# Designing a minibinder against a phage protein

The target is a phage protein from bacteria.

Target sequence: MAKHITIKVPGKHPQTGELTTFELKGQRMDIDIGGQAVPFLIHGRGIGTSLTHIPSGYRIALLGGWLTARYAIPENKPSRATCAQMAIARLVAQYGSRHLLDRLNCKPVINEMADCAR

Starting minibinder: MSAMEQVRRLYEDYVRSGADPPPAFQDLIDEMQRALEEDFRRTGDRAKLIRELQEIIRLLEKLVPFV

Computed backbone of the complex, before any changes:
């Protein structure tokens, strides 16, 4: 079984509408961006499968496209990890590694890496 | 109210607030996906399944604006 961890993420309280935190469980995956290994979480399921930046808890991509490809080309569906790599590559191509890293590093840290250590 | 309309309404509320949707939002999406897959099992209409899944994904992508 792949490594599963739990992180905190910001979100809207369903009853009050106020910003709070929730716990998410998922598979940690570190992805290189501009020479820096950046920790991400692959979480959710089905078309809601998502990629979240662990330190900030910010969702940065949706991976639900792999589900659609599975129904169109079942025998060649990409893995969740491959979809995460492709999503990051697309953002790097669109914005550049430095800009992407700057945006991620600007976010407040909600998850300290010592709590999510390998 | 259809599941698609529920997703649209919840999405619009969260976009307006600027906050990520709560974890319970995933459960609604799961119910919709399950219903579409069950419909596909009955009808065999793969093109319809793909269209409806893509529409839900399109709405969900508006929750992740990245500049």
């Amino acid at each position: 079984m792949a490594k599963h961890i739990t992180i905190k993420v910001p979100g809207k309280h369903p009853q009050t509408g106020e910003l709070t935190t929730f716990e998410l469980k998922g598979q940690r995956m570190d992805i290189d961006i501009g020479g820096q290994a950046v920790p991400f979480l692959i979480h959710g399921r089905g078309i809601g499968t998502s990629l979240t930046h662990i330190p900030s808890g910010y969702r940065i991509a949706l991976l639900g496209g792999w589900l659609t490809a599975r129904y169109a080309i079942p025998e060649n569906k990409p893995s969740r990890a491959t979809c995460a790599q492709m999503a990051i590559a697309r953002l790097v191509a669109q914005y550049g590694s430095r800009h992407l890293l700057d945006r991620l590093n600007c976010k407040p840290v909600i998850n300290e890496m010592a709590d999510c250590a390998r | 109210m259809s599941a698609m309309e529920q997703v649209r309404r919840l999405y619009e509320d969260y976009v307006r607030s600027g906050a990520d949707p709560p974890p319970a939002f995933q459960d609604l999406i799961d119910e919709m996906q399950r219903a579409l897959e069950e419909d596909f099992r009955r009808t065999g209409d793969r093109a319809k399944l793909i269209r409806e899944l893509q529409e839900i994904i399109r709405l969900l992508e508006k929750l992740v604006p990245f500049v």

Every structure and every change in binding described here comes from computation, not from measurement.

## The target's 44–49 loop and neighbouring strands

The starting design is the first baseline, and its Q33 lies against target G46, I47 and L67, hydrogen bonding to the I47 backbone. Would Q to E at position 33 disrupt binding?

Prediction: Yes, binding suffers. The variant has no reliable bound pose. Glutamate is shaped like glutamine, but it probably pays for burying a charge and giving up the amide's hydrogen bond donor.

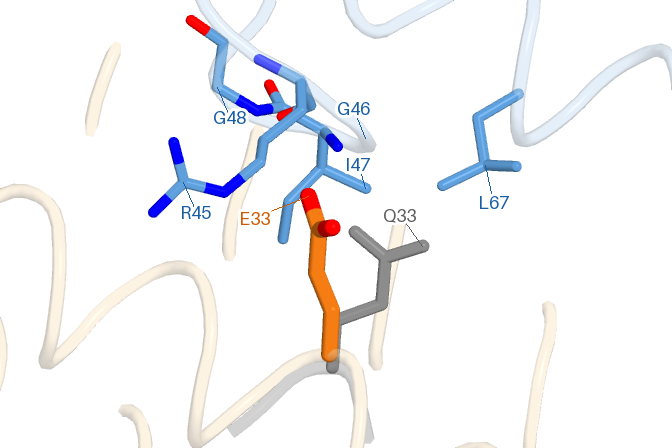
Q to E at position 33, overlaid on the baseline pose, with the old side chain gray, the new one orange and target G46, I47 and L67 blue. These views use one predicted model apiece and draw its polar contacts as dashes; the text counts only contacts that most of the models share.

Binder P22 rests on target P14 and F22. Does P to D at position 22 tend to improve or spoil binding?

Prediction: It seems to do neither, so proline stays. Aspartate touches target L24 and forms a salt bridge with target R59, while binder D20 loses its own bridge to that arginine. The exchange may simply cancel out.

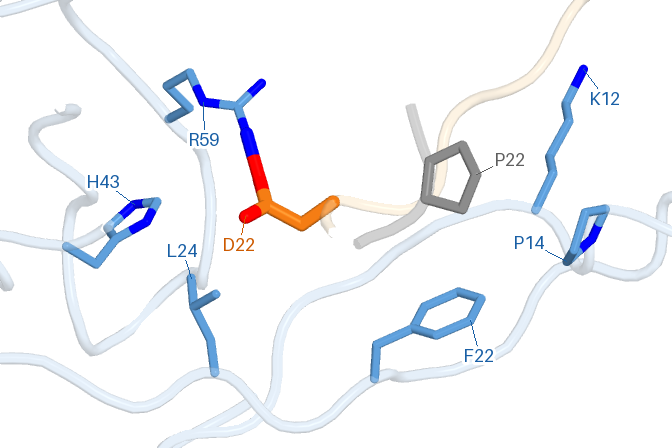
P to D at position 22, with target P14, F22, L24 and R59.

Binder L53 packs against target I47 and Y71. Does L to R at position 53 give the target a stronger partner than the baseline?

Prediction: No, a weaker one. No convincing complex emerges, probably because a long, charged side chain suits this hydrophobic patch poorly.

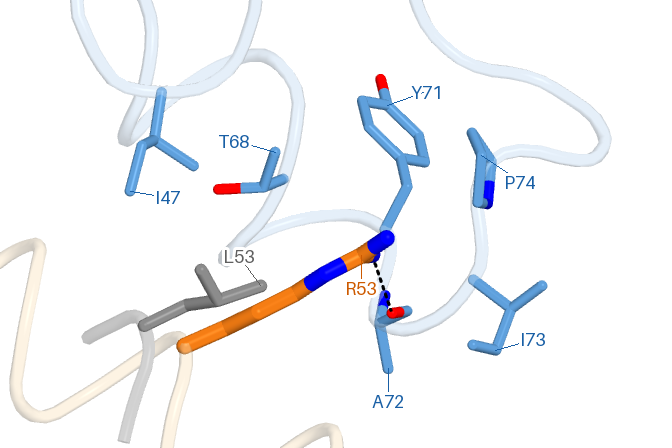
L to R at position 53, with target I47, T68 and Y71.

Back at the proline that touches target P14 and F22, would P to E at position 22 disrupt binding?

Prediction: No, binding looks undisturbed, and the baseline stands. Like aspartate, glutamate reaches target L24 and pairs with target R59 at the expense of binder D20. Either acid appears to move the salt bridge without adding much.

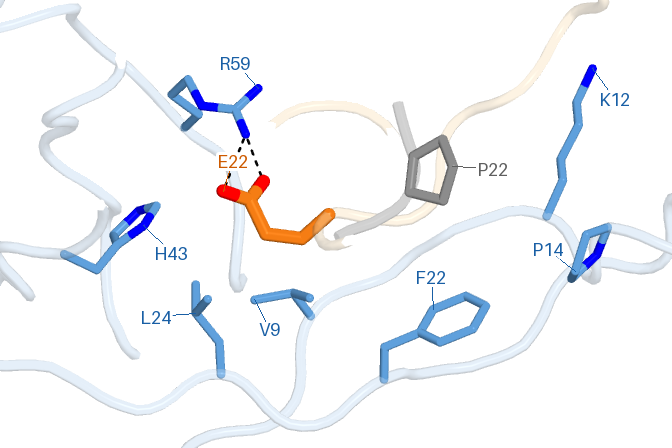
P to E at position 22, with target P14, F22, L24 and R59.

Binder Q33 hydrogen bonds to the backbone of target I47. Is Q to R at position 33 likely to help or harm binding?

Prediction: It is likely to harm it. The binder can no longer be placed with confidence. Since both charges fare badly here, the site seems to prefer a neutral side chain of glutamine's size.

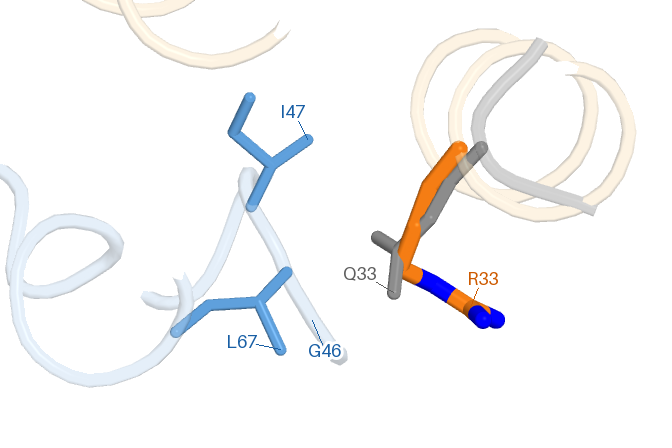
Q to R at position 33, with target G46, I47 and L67.

Binder D30 forms a salt bridge with target R45, binder E37 hydrogen bonds to target Y71, and binder L60 touches target L62. Do D to L at position 30, E to R at position 37 and L to M at position 60 together make a stronger partner?

Prediction: No, a weaker one. The bound arrangement becomes uncertain. Losing the polar contacts on the binder's second helix is a plausible cause, though the mutations cannot be judged separately.

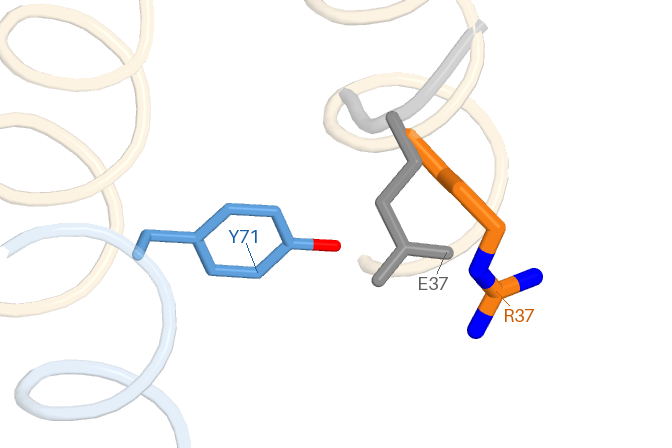
E to R at position 37, overlaid on the baseline pose beside target Y71.

## The binder's third helix

Binder Q54 sits against target T68. Would Q to Y at position 54 disrupt binding?

Prediction: No, it enhances binding, and this variant becomes the baseline. Tyrosine still touches target T68. Elsewhere, binder F25 meets target R59 and L62 and binder F66 meets target I60, while binder D27 loses its salt bridge to target R45. The ring may cover the threonine better, but the contacts offer no clear explanation.

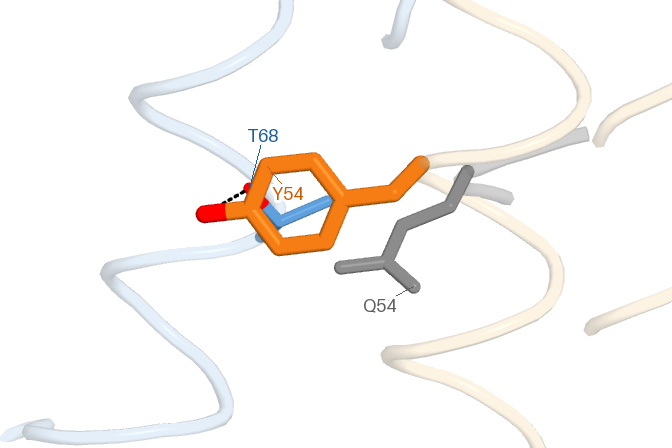
Q to Y at position 54, with target T68.

Binder I57 lies over target G64. Does I to H at position 57 tend to improve or spoil binding?

Prediction: It tends to spoil it badly. Histidine contacts target I47 and L62 instead, and binder F25 loses target R59 and L62. A helical glycine lets a neighbour approach closely, and a flat, polar ring probably fits that space less well than isoleucine.

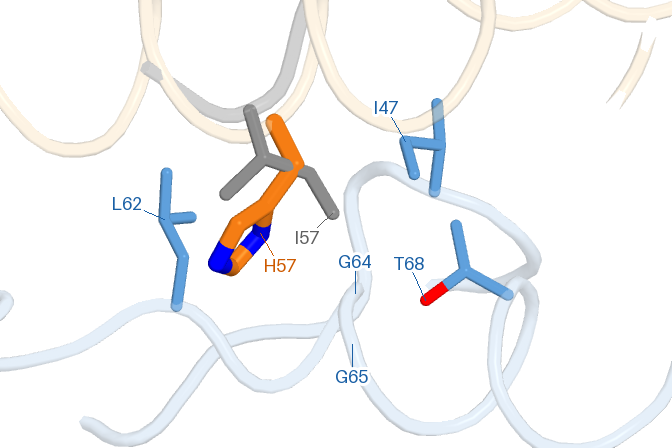
I to H at position 57, with target I47, L62 and G64.

Binder L53 still spans target I47 and Y71. Does L to Q at position 53 give the target a stronger partner?

Prediction: No, a far weaker one. There is no dependable pose to inspect. Glutamine is uncharged yet loses ground as arginine does, which suggests that this position needs a hydrophobic side chain.

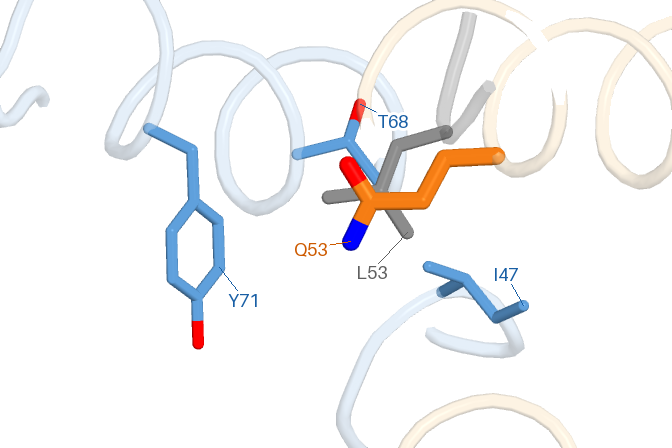
L to Q at position 53, with target I47, T68 and Y71.

About a helical turn away, binder I50 touches target Y71 and A72. Would I to V at position 50 disrupt binding?

Prediction: Yes, binding weakens. Valine keeps the same neighbours, so the contacts alone do not explain the drop. Being one carbon smaller, it may fill the space less snugly.

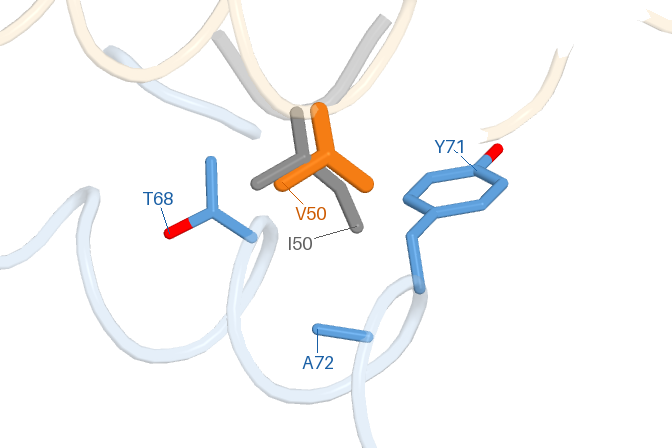
I to V at position 50, with target T68, Y71 and A72.

## The binder's second helix and the loop before it

Binder D30 pairs its negative charge with target R45. Is D to A at position 30 likely to help or harm binding?

Prediction: It is likely to harm it greatly. The variant finds no well-defined place on the target. Alanine cannot form the salt bridge, and neither can the leucine tried earlier, so this charge pair probably helps anchor the helix.

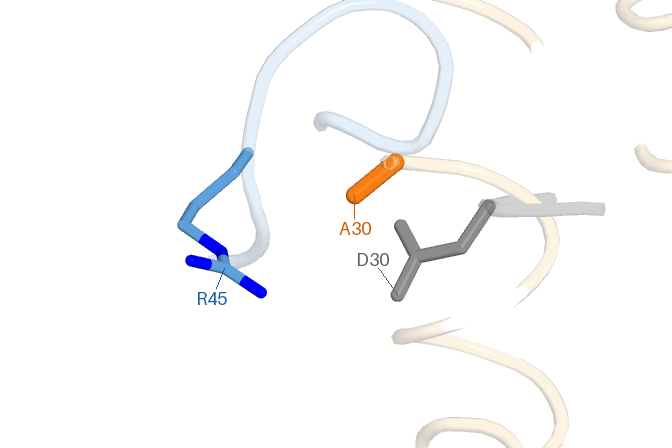
D to A at position 30, with target R45.

Binder F25 rests on target R59 and L62, binder M32 has no lasting target contact, and binder Q33 bonds to the backbone of target I47. Do F to A at position 25, M to R at position 32 and Q to I at position 33 make a stronger partner?

Prediction: No, a much weaker one. The modelled pose is unreliable. Removing an aromatic ring, adding a charge and losing a hydrogen bond could each contribute, although the result fits the earlier sensitivity of position 33.

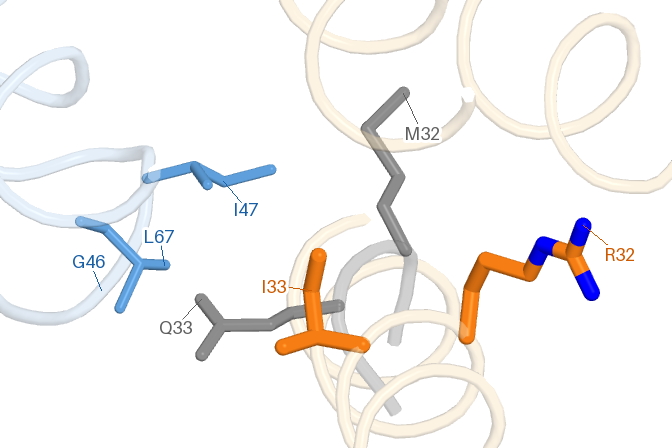
Q to I at position 33 and M to R at position 32, overlaid on the baseline pose with target G46, I47 and L67.

Binder P21, in the loop, touches target F22. Would P to N at position 21 disrupt binding?

Prediction: No, binding improves, and N21 joins the baseline. Asparagine keeps target F22, adds target G11 and hydrogen bonds to the backbone of target K12. The backbone of binder D20 now bonds to that lysine's backbone too. Replacing rigid proline may let the loop line up with the target strand.

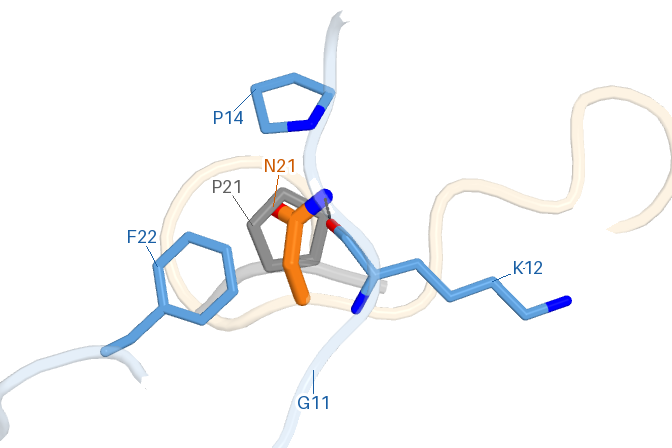
P to N at position 21, with target G11, K12 and F22.

## Around target Y71, T68 and I47

Binder R46 only grazes target Y71, binder Y54 packs against and hydrogen bonds to target T68, and binder P65 has no regular target partner. Do R to K at position 46, Y to E at position 54 and P to R at position 65 tend to improve or spoil binding?

Prediction: They seem to do neither, and none is carried forward. The lysine touches target Y71 and bonds to its backbone, while the glutamate and arginine merely brush target T68 and R59, respectively. Binder V67 loses its hydrogen bond to target R103. Gains and losses may balance.

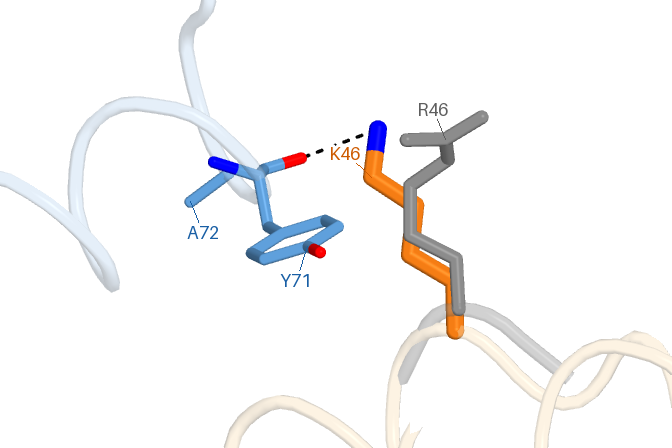
R to K at position 46, with target Y71 and A72.

Binder I29 lies against target I47 and G48. Does I to A at position 29 give the target a stronger partner?

Prediction: Yes, a far stronger one, which becomes the baseline. Alanine keeps target I47 but leaves G48, and binder E61 gains contact with target L62. Isoleucine may crowd the target loop, so that a lone methyl group lets the helices settle more comfortably.

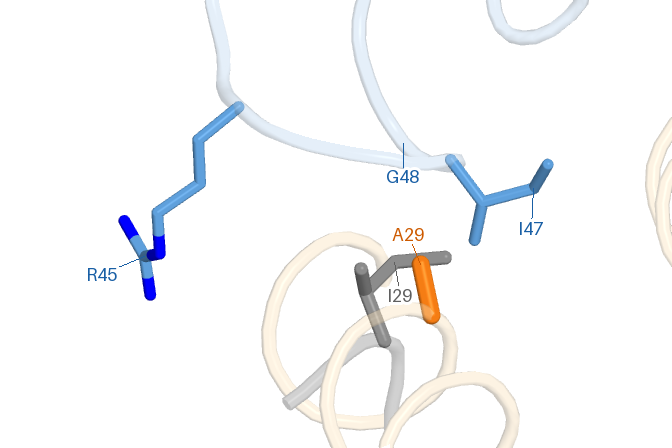
I to A at position 29, with target R45, I47 and G48.

Binder G18 skims target K12, binder A29 touches target I47, and binder Y54 covers target T68. Would G to Y at position 18, A to L at position 29 and Y to F at position 54 disrupt binding?

Prediction: Yes, severely. The new tyrosine reaches target P14, the leucine touches target I47 and G48, and the phenylalanine makes no consistent target contact. Binder L53, I56 and I57 all lose target I47. That would fit renewed crowding at position 29, but the other mutations may share the blame.

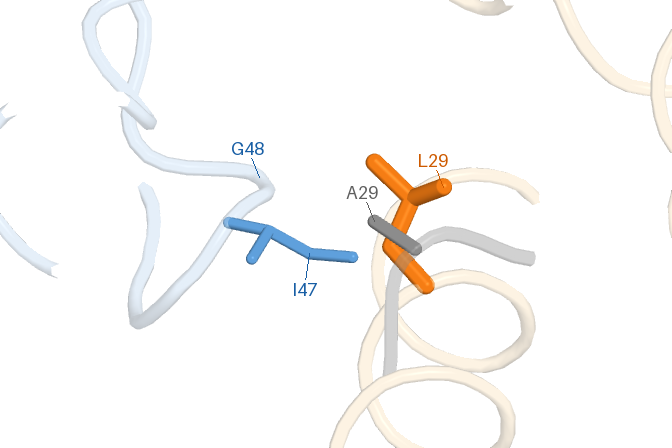
A to L at position 29, with target I47 and G48.

## The target strands around R59

Binder P22 now touches target V9, F22 and L24, while binder L63 has no stable target contact. Binder F66 lies among target I60, L100, R103, L104 and K107. Are P to Y at position 22, L to F at position 63 and F to E at position 66 likely to help or harm binding?

Prediction: They are likely to help, and all three are kept. Tyrosine spreads across target L24, H43, G44, S50 and R59 and hydrogen bonds to the backbone of target G48. The backbones of binder F63 and E66 bond to target R59 and Y58, respectively, and binder V67 occupies much of the patch that binder F66 leaves. The gain may come from the tyrosine's reach, the rearranged tail or both.

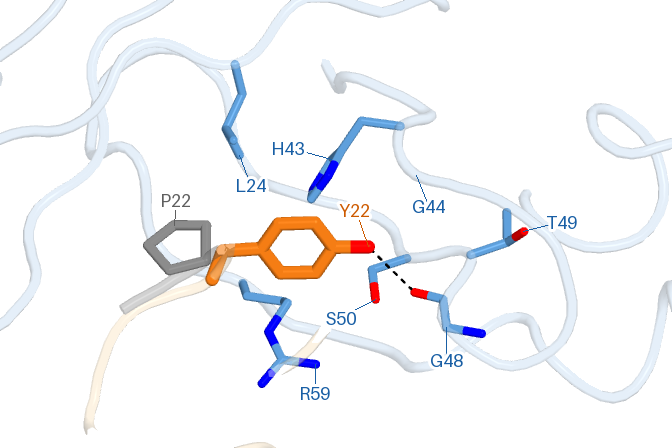
P to Y at position 22, with target L24, H43, G44, G48, S50 and R59.

## The whole interface

This last variant is the best overall, with far better predicted binding than the start. It carries N21, Y22, A29, Y54, F63 and E66.

Final minibinder: MSAMEQVRRLYEDYVRSGADNYPAFQDLADEMQRALEEDFRRTGDRAKLIRELYEIIRLLEKFVPEV

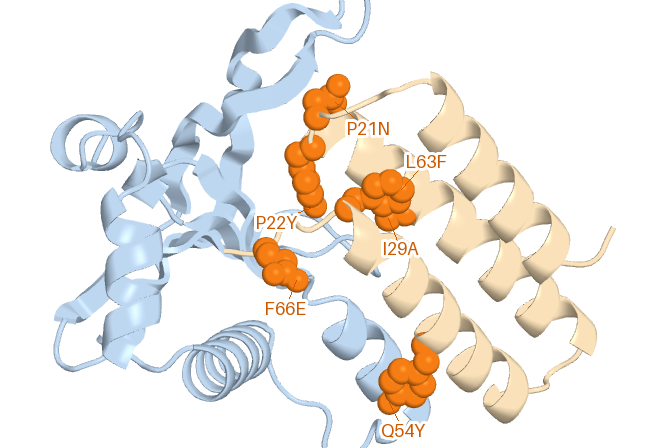
The final complex, with the target pale blue, the binder pale orange and the side chains that differ from the start as orange spheres.

The predictions favor a close hydrophobic fit around target I47 and the helix running from target G64 to A72. On the binder, that means leucine at 53, isoleucines at 50 and 57, and a small alanine at 29. Beside this core they favor specific polar contacts: aspartate at 30 for target R45, and neutral glutamine at 33 for the backbone of target I47.

Toward the edges, they favor asparagine at binder position 21 for the backbone of target K12, and tyrosine at 54 against target T68, though glutamate there is tolerated in one combination. Binder Y22, F63 and E66 are supported only as a set, with the tail running along target Y58 to A61.

The changes to avoid, on these predictions, are polar residues at binder positions 53 and 57, a charge at 33, loss of the acid at 30, a shorter side chain at 50 and bulk at 29.